Target, 2-amino-4-hydroxy-6-hydroxymethyldihydropteridine pyrophosphokinase: MSPNRSWRHAILGLGGNLGDPRRSMAEALRALDARSDCRVVAVSRLYRTPPWGKTDQDWFFNACAEVETTLDPEALLAACLDIERAMKRVRMERWGPRTIDIDLLTFGDLNRASATLTLPHPRMTERGFVLKPLADFAADLAVEGRTVIEWLGRADVTGIEVADESVEWWRAEE

Starting nanobody: DVQLQASGGGSVQAGGSLRLSCVASQNLFDFYLMGWYRQVPGSQRERVALIVFGLIYYAGSVEGRFTISRDNAKNSIYLQMNNLKPEDSAVYYCRAEGDKRYWGQGTQVTVSS

Modelled complex:
Amino acid sequence: MSPNRSWRHAILGLGGNLGDPRRSMAEALRALDARSDCRVVAVSRLYRTPPWGKTDQDWFFNACAEVETTLDPEALLAACLDIERAMKRVRMERWGPRTIDIDLLTFGDLNRASATLTLPHPRMTERGFVLKPLADFAADLAVEGRTVIEWLGRADVTGIEVADESVEWWRAEE
Amino acid sequence: DVQLQASGGGSVQAGGSLRLSCVASQNLFDFYLMGWYRQVPGSQRERVALIVFGLIYYAGSVEGRFTISRDNAKNSIYLQMNNLKPEDSAVYYCRAEGDKRYWGQGTQVTVSS
């Protein structure tokens, strides 16, 4: 029996508003899942928020995911950044630019404060567009002294709506 | 519908080399992910080598021995397999993924002691 070492859990926030954000976010999650050192284990429903101010701008899309990983938090952040940069460089001619943001929200119960990485993510407890998707699979997770569902009750969620009721939106069709 | 045609399998002695090819019926720019999996009877398919948005990943058991590459002009991906071991014996499948996931037909690789 091989020892079970180094698999840790992390929570990611994903967002985008350019091109086809649903496709970009799904492909980013599948790219992470394709790594030998990462596995996507839970994904929220897909949410969208109307643009700030003017009504004719693109909607912003958000989701959260839980991953298992053998990477430490800095290496996981680097892997996420590699995926963001690779997607930006490679343009699929049918689908236009591919841009998304991937945030590392938590890494186990680790606290980290450095120039490049703060864990838990410093703004996650204030952001309805993070908390609402996160509550789909992690409502009872404690962050800075409150559960996600408690933080969600204090956050502004005005305008946030479900864009896809399925938690399987990120998977490729068979 | 996308077709993937894999070829290049065969029998070889341990320490030998083989080169697998997979030709897609359409432009590779339609796929964010392409690569190779393998399967031994009675086991699940396992990842061998992938190109994902141009990033290359290898299974630990093949790193340093196998090289994946692609030729966009020929709509093809390749797997160069060097220093083959009996443990590499399997049916090898190519995969491409865009909105849908596509698999090629397998090509048998047999490595004898």

The site spans two helical stretches of the target, around R23 to A34 and D82 to M87, with neighboring loops and the acidic C-terminal tail. All structures and binding effects here are computed, not measured. Numbering is sequential along each chain and follows no antibody scheme. Each mutant alters the binder and is compared with the working design, the best so far, which is initially the starting nanobody.

## Mutant 1

Q: L55 in CDR2 rests against target D82, I83 and A86. What does L55->A do?

A: Predicted affinity is lower. Binder Y57 gains a hydrogen bond to target R35, but alanine makes no lasting contact, probably being too short to reach the helix.

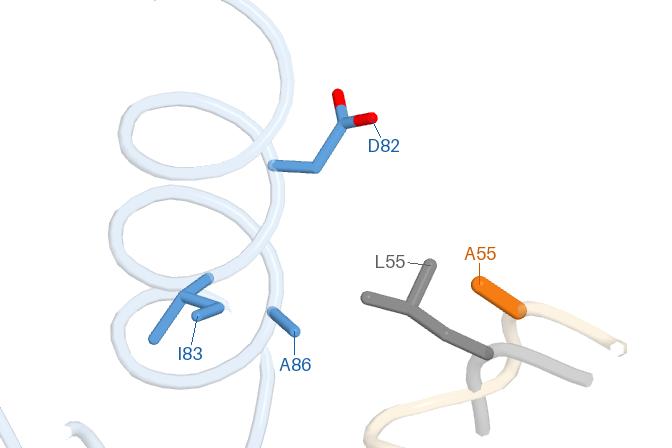
L55->A beside target D82, I83 and A86, with the old side chain gray, the new one orange and target residues blue. These views use one predicted model apiece and draw its polar contacts as dashes; some don't hold up in repeat predictions, and the text doesn't count them.

## Mutant 2

Q: F53 in CDR2 contacts target E27, A31, A86, M87 and R98. D99 in CDR3 makes a salt bridge to target R23 and a backbone hydrogen bond to E173. How does F53->W + D99->E fare?

A: The pair is computed to be unfavorable. E99 keeps both interactions, while W53 trades target A31 and R98 for V90, and binder V52 and Y57 lose contacts. The larger ring may displace CDR2, though neither mutation is tested alone.

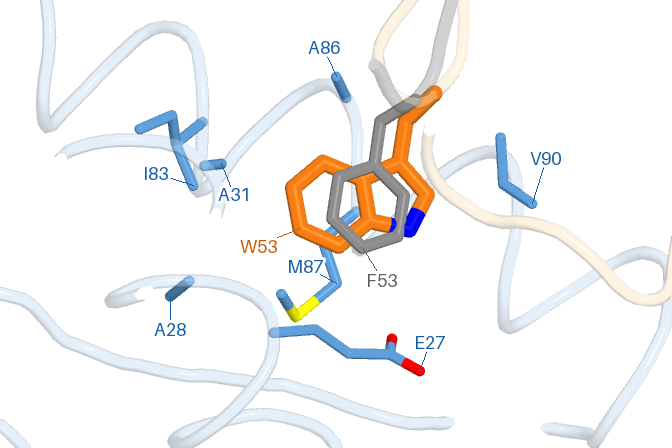
F53->W among target E27, A31, A86, M87 and V90.

## Mutant 3

Q: D99->L removes the charge paired with target R23. What follows?

A: Predicted affinity is about the same. Leucine lies against R23 and keeps the backbone bond to target E173, so the salt bridge seems replaceable.

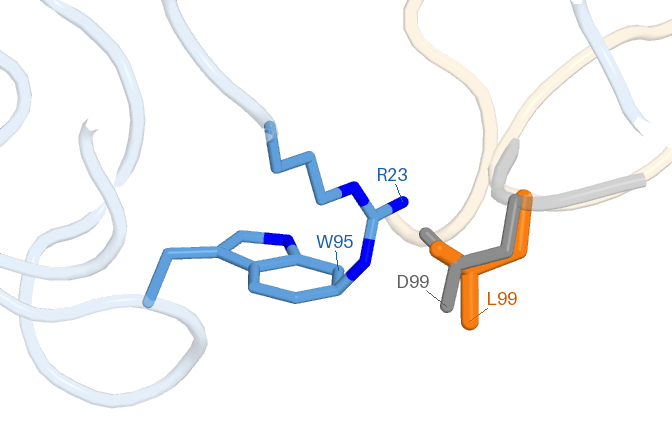
D99->L with target R23 and W95.

## Mutant 4

Q: L50 in CDR2 only grazes target A34. What is the effect of L50->K?

A: Predicted affinity is much lower, and the binder cannot be placed reliably. So light a contact hardly explains this, though a charge may be poorly accommodated here.

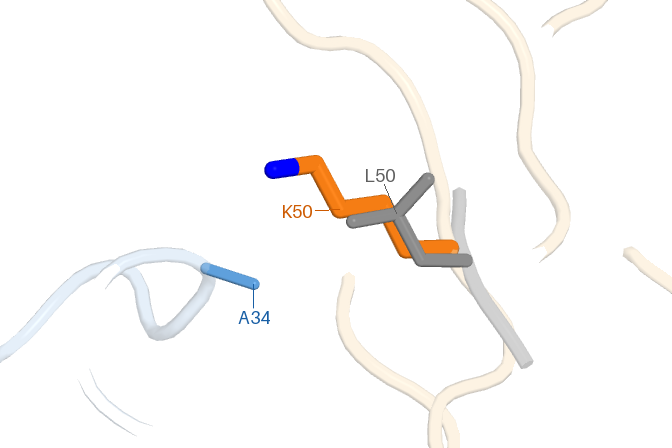
L50->K near target A34.

## Mutant 5

Q: V52 in CDR2 sits against target A31. What happens with V52->F?

A: This is computed to be strongly unfavorable, with no dependable binding geometry. A ring is probably too bulky so close to the helix.

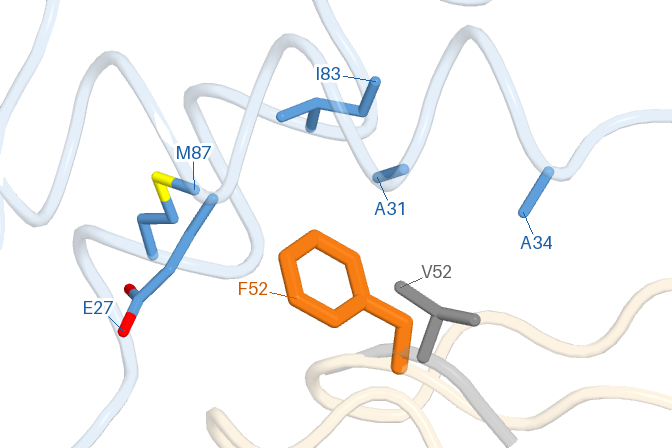
V52->F among target E27, A31, A34, I83 and M87.

## Mutant 6

Q: E97 in CDR3 forms a salt bridge with target R30 and touches A172. How does E97->Y compare?

A: Predicted affinity is far lower, and the complex is uncertain. Tyrosine adds bulk and cannot supply the negative charge that complements R30.

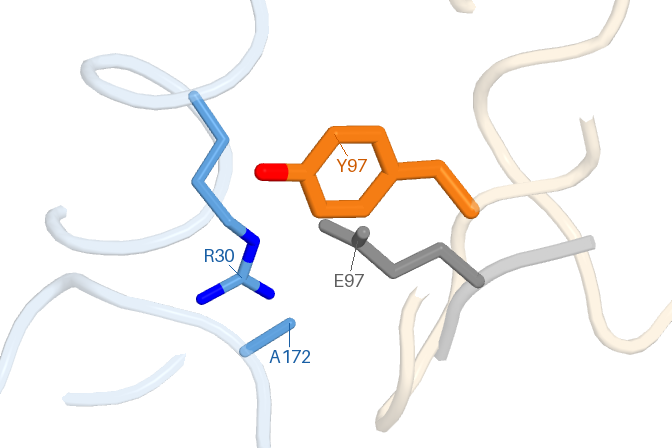
E97->Y with target R30 and A172.

## Mutant 7

Q: E97->T puts a small polar residue in place of that same partner of target R30. What results?

A: It too is computed to be strongly unfavorable, without a reliable placement. Large and small neutral replacements both fare poorly, suggesting that the charge matters.

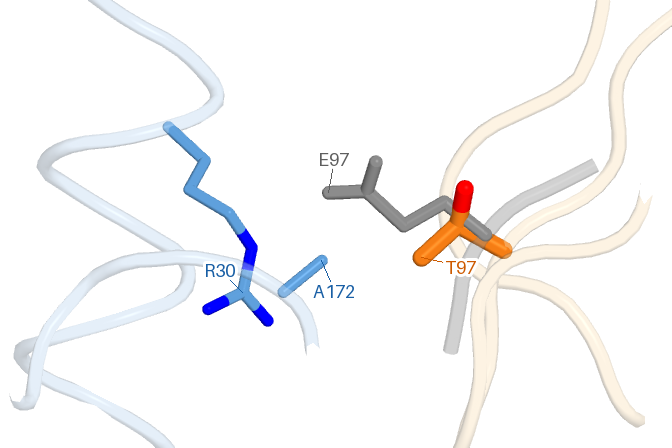
E97->T with target R30 and A172.

## Mutant 8

Q: R101 in CDR3 has a backbone bond to target E173 and a salt bridge to E174. What does R101->T do?

A: Predicted affinity is much lower, and the binder's position is unresolved. Threonine likely lacks the reach and charge to engage the acidic tail.

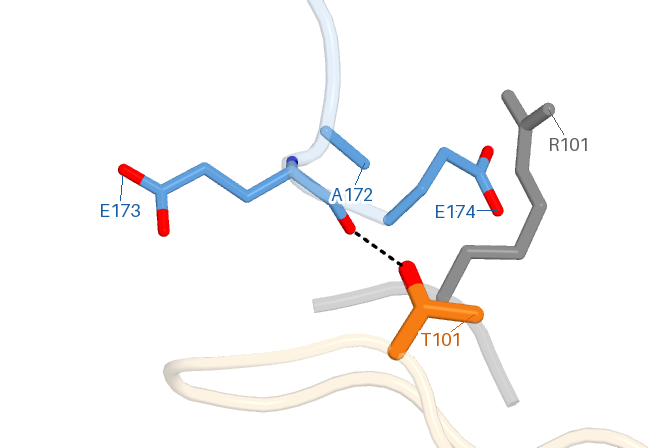
R101->T beside target A172, E173 and E174.

## Mutant 9

Q: F53 lies across target A31, A86 and M87, also touching E27 and R98. How does F53->D fare?

A: The change is computed to be very unfavorable, leaving no trustworthy complex. A carboxylate probably suits neither this nonpolar patch nor the nearby target E27.

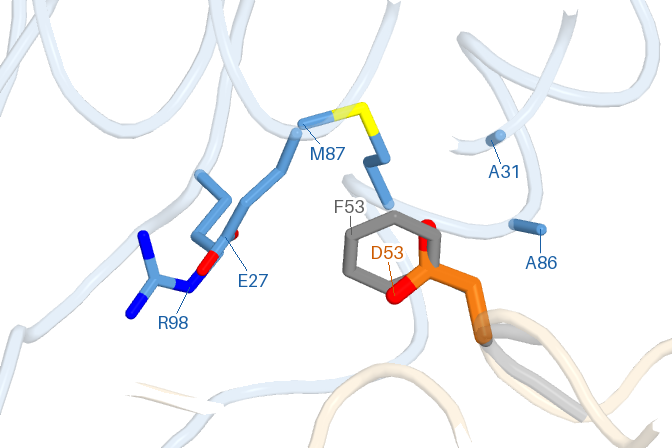
F53->D laid onto the earlier design's pose, with target E27, A31, A86, M87 and R98.

## Mutant 10

Q: F53->N replaces the ring on that patch with a neutral amide. What is the outcome?

A: Predicted affinity is lower. The binder sits differently, with N53 hydrogen-bonded to the backbone of target G153. The ring apparently helps hold the original orientation.

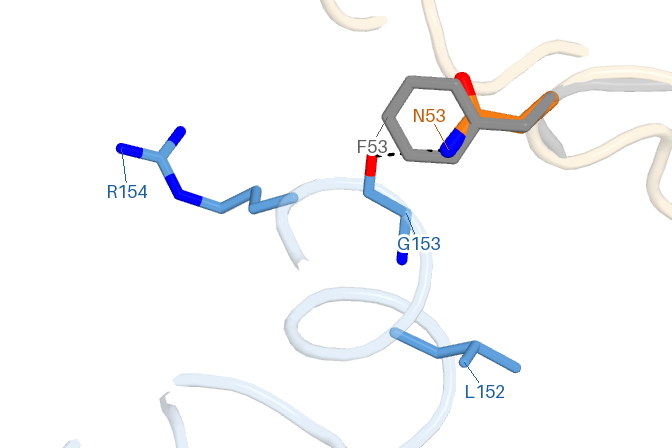
F53->N near target L152, G153 and R154, with the old binder laid onto the new pose.

## Mutant 11

Q: K100 in CDR3 brushes target A172 and E173. What comes of K100->R?

A: Predicted affinity is essentially unchanged. Arginine adds a hydrogen bond to the backbone of target E174, but either basic residue seems adequate.

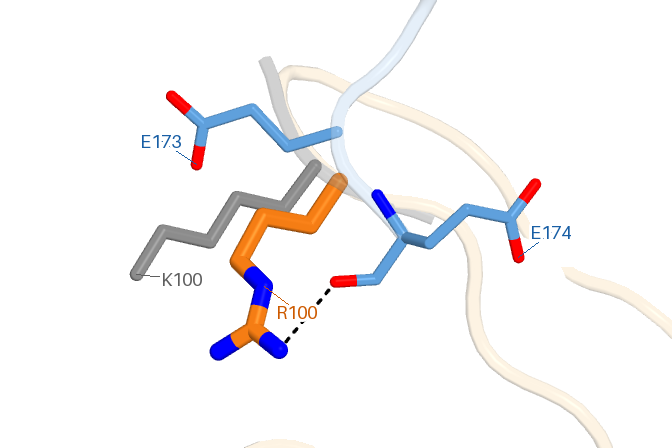
K100->R beside target E173 and E174.

## Mutant 12

Q: L33 in CDR1 lightly touches target A34, and V52 meets target A31. How does L33->V + V52->R compare?

A: Together they are computed to be strongly unfavorable, and no placement is convincing. Arginine may crowd the helix, but the mutations' effects cannot be separated.

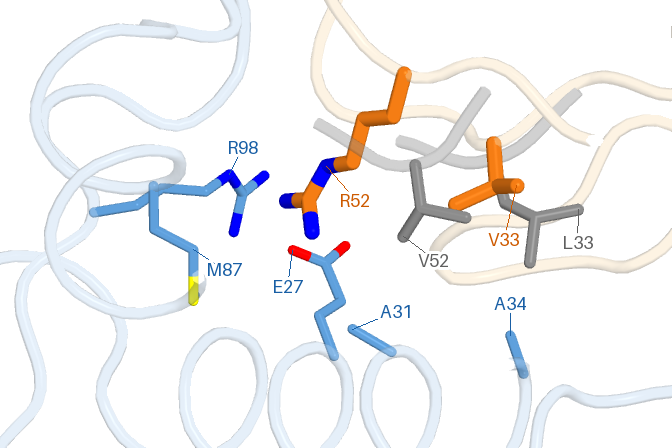
L33->V + V52->R laid onto the earlier design's pose, with target E27, A31, A34, M87 and R98.

## Mutant 13

Q: Y32 in CDR1 contacts target E27, R30 and M92, hydrogen-bonding to R30. R101 binds target E173 and E174. What does Y32->F + R101->K do?

A: Predicted affinity is higher, and this becomes the working design. F32 stays against target E27 and R30, without the hydrogen bond or the M92 contact. K101 keeps the backbone bond and salt bridge and adds contact with target A172. A ring and a positive charge survive, but neither mutation can take sole credit.

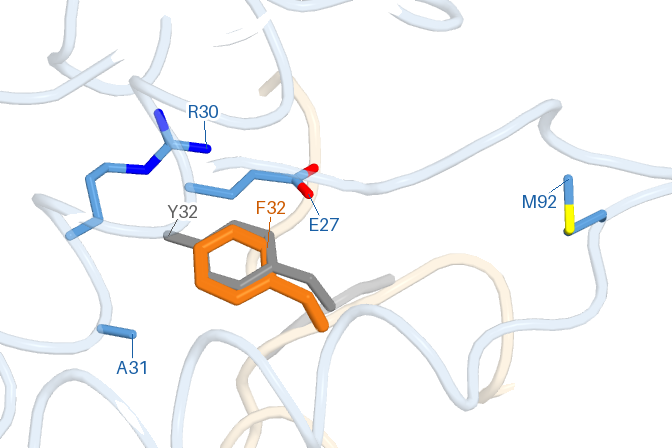
Y32->F with target E27, R30, A31 and M92.

## Mutant 14

Q: Binder D30 in CDR1, initially salt-bridged to target R94, now just skims it. What follows from D30->Y?

A: This is computed to be unfavorable. Tyrosine makes only glancing contact with target R94 and W95, perhaps too little to offset losing a charge attracted to R94.

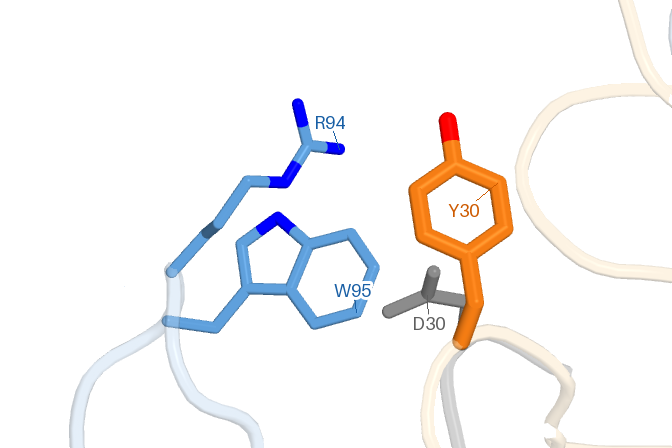
Binder D30->Y near target R94 and W95.

## Mutant 15

Q: V52 still rests on target A31. How does V52->I fare?

A: Predicted affinity hardly changes. Isoleucine keeps that contact, so one extra carbon seems to fit. Elsewhere, binder E97 leaves target A172, and binder D99 approaches the similarly charged target E173.

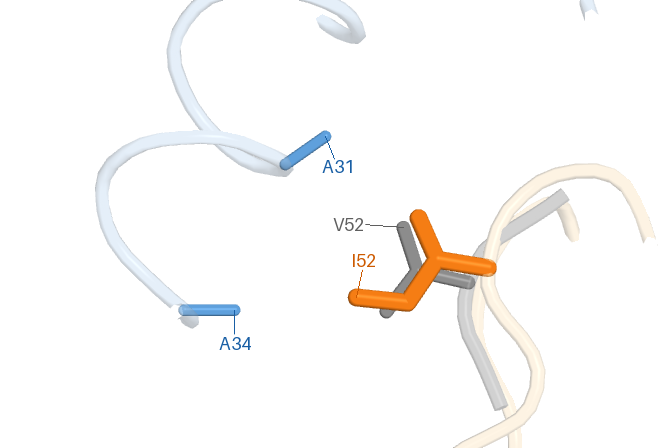
V52->I beside target A31 and A34.

## Mutant 16

Q: Binder L33 makes marginal contact with target A34. What is the effect of L33->I?

A: It is computed to be favorable and joins the working design. I33 only grazes target R30 and A34, while binder K101 loses target A172 and binder D99 nears the acidic target E173. These contacts do not explain the gain.

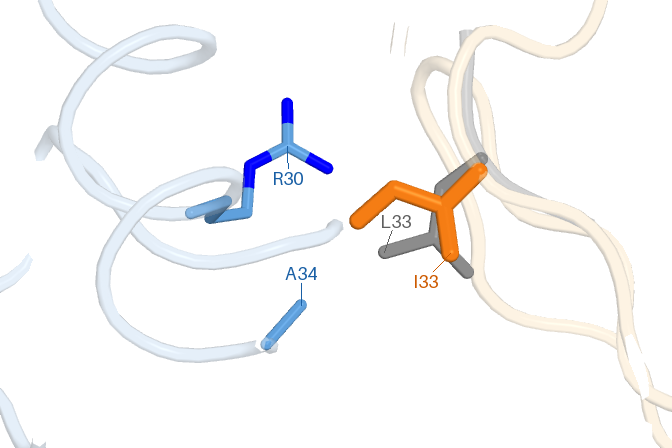
Binder L33->I near target R30 and A34.

## Mutant 17

Q: G54 in CDR2 has no consistent contact with the target. What does G54->D do?

A: Predicted affinity is higher, so the working design takes D54. It forms a salt bridge with target R89 and touches V90, likely adding an anchor at the helix end. Binder L55 also gains contact with target I83, while F53 leaves target E27.

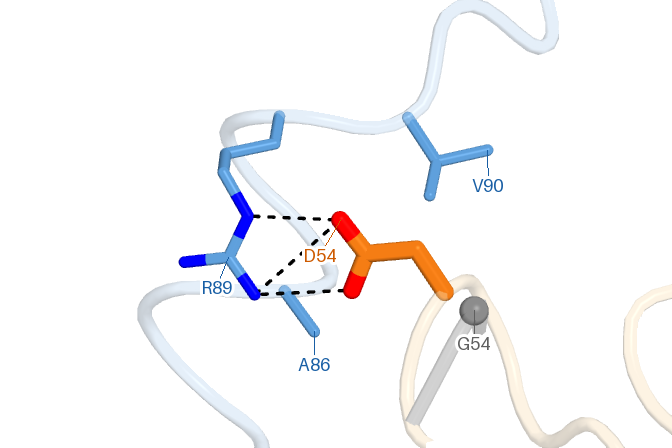
G54->D with target A86, R89 and V90.

## Mutant 18

Q: L55 lies against target D82, I83 and A86. How does L55->Y compare?

A: Predicted affinity is much lower. Tyrosine keeps target D82 and A86 but loses I83, and binder D99 comes near target E27, another acid. As with alanine, the shape probably fits this helix less well than leucine's.

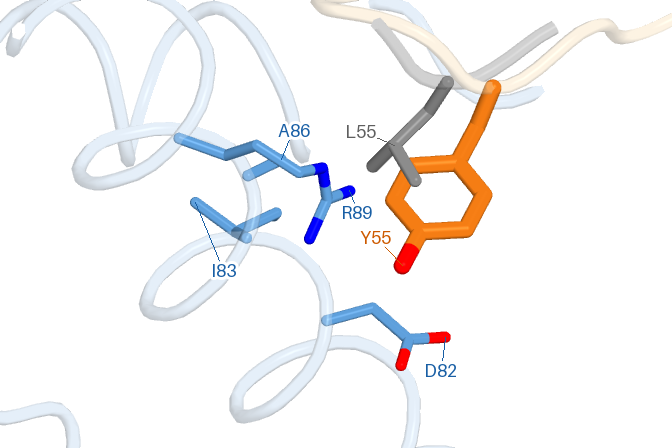
L55->Y with target D82, I83, A86 and R89.

## The resulting design

The best design is mutant 17, carrying Y32->F + L33->I + G54->D + R101->K. Its predicted affinity is far higher than at the start, and its interface is modelled with confidence.

Final sequence: DVQLQASGGGSVQAGGSLRLSCVASQNLFDFFIMGWYRQVPGSQRERVALIVFDLIYYAGSVEGRFTISRDNAKNSIYLQMNNLKPEDSAVYYCRAEGDKKYWGQGTQVTVSS

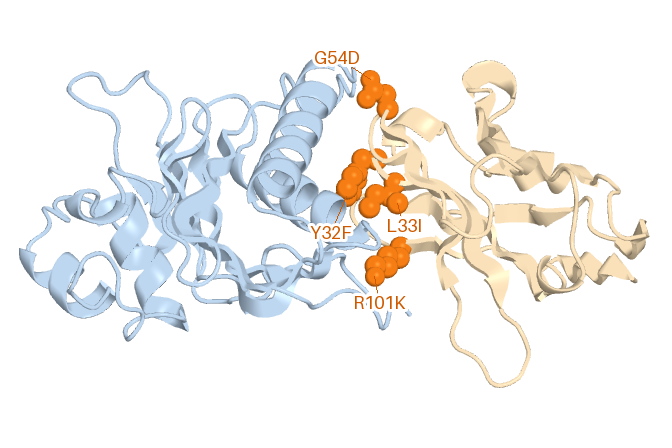
The whole final complex, with the target pale blue, the binder pale orange and side chains that differ from the start as orange spheres.

## What this target wants

The predictions favor a closely fitted nonpolar CDR2: valine or isoleucine at 52 against target A31, phenylalanine at 53 across target A31, A86, M87 and V90, and leucine at 55 on target D82, I83 and A86. In CDR1 they favor isoleucine at 33 and a ring at 32 against target E27 and R30.

Around this core, they favor acidic binder residues facing target arginines: D54 with R89, and E97 with R30. Binder 101 appears to want a long basic side chain near the acidic tail, although K101 only touches target A172 in the final model. Binder 99 tolerates leucine, and 100 accepts lysine or arginine.

The predictions argue against lysine at binder 50, bulk at 52, small polar or acidic residues at 53, alanine or tyrosine at 55, tyrosine at 30, and loss of the charge at 97 or 101.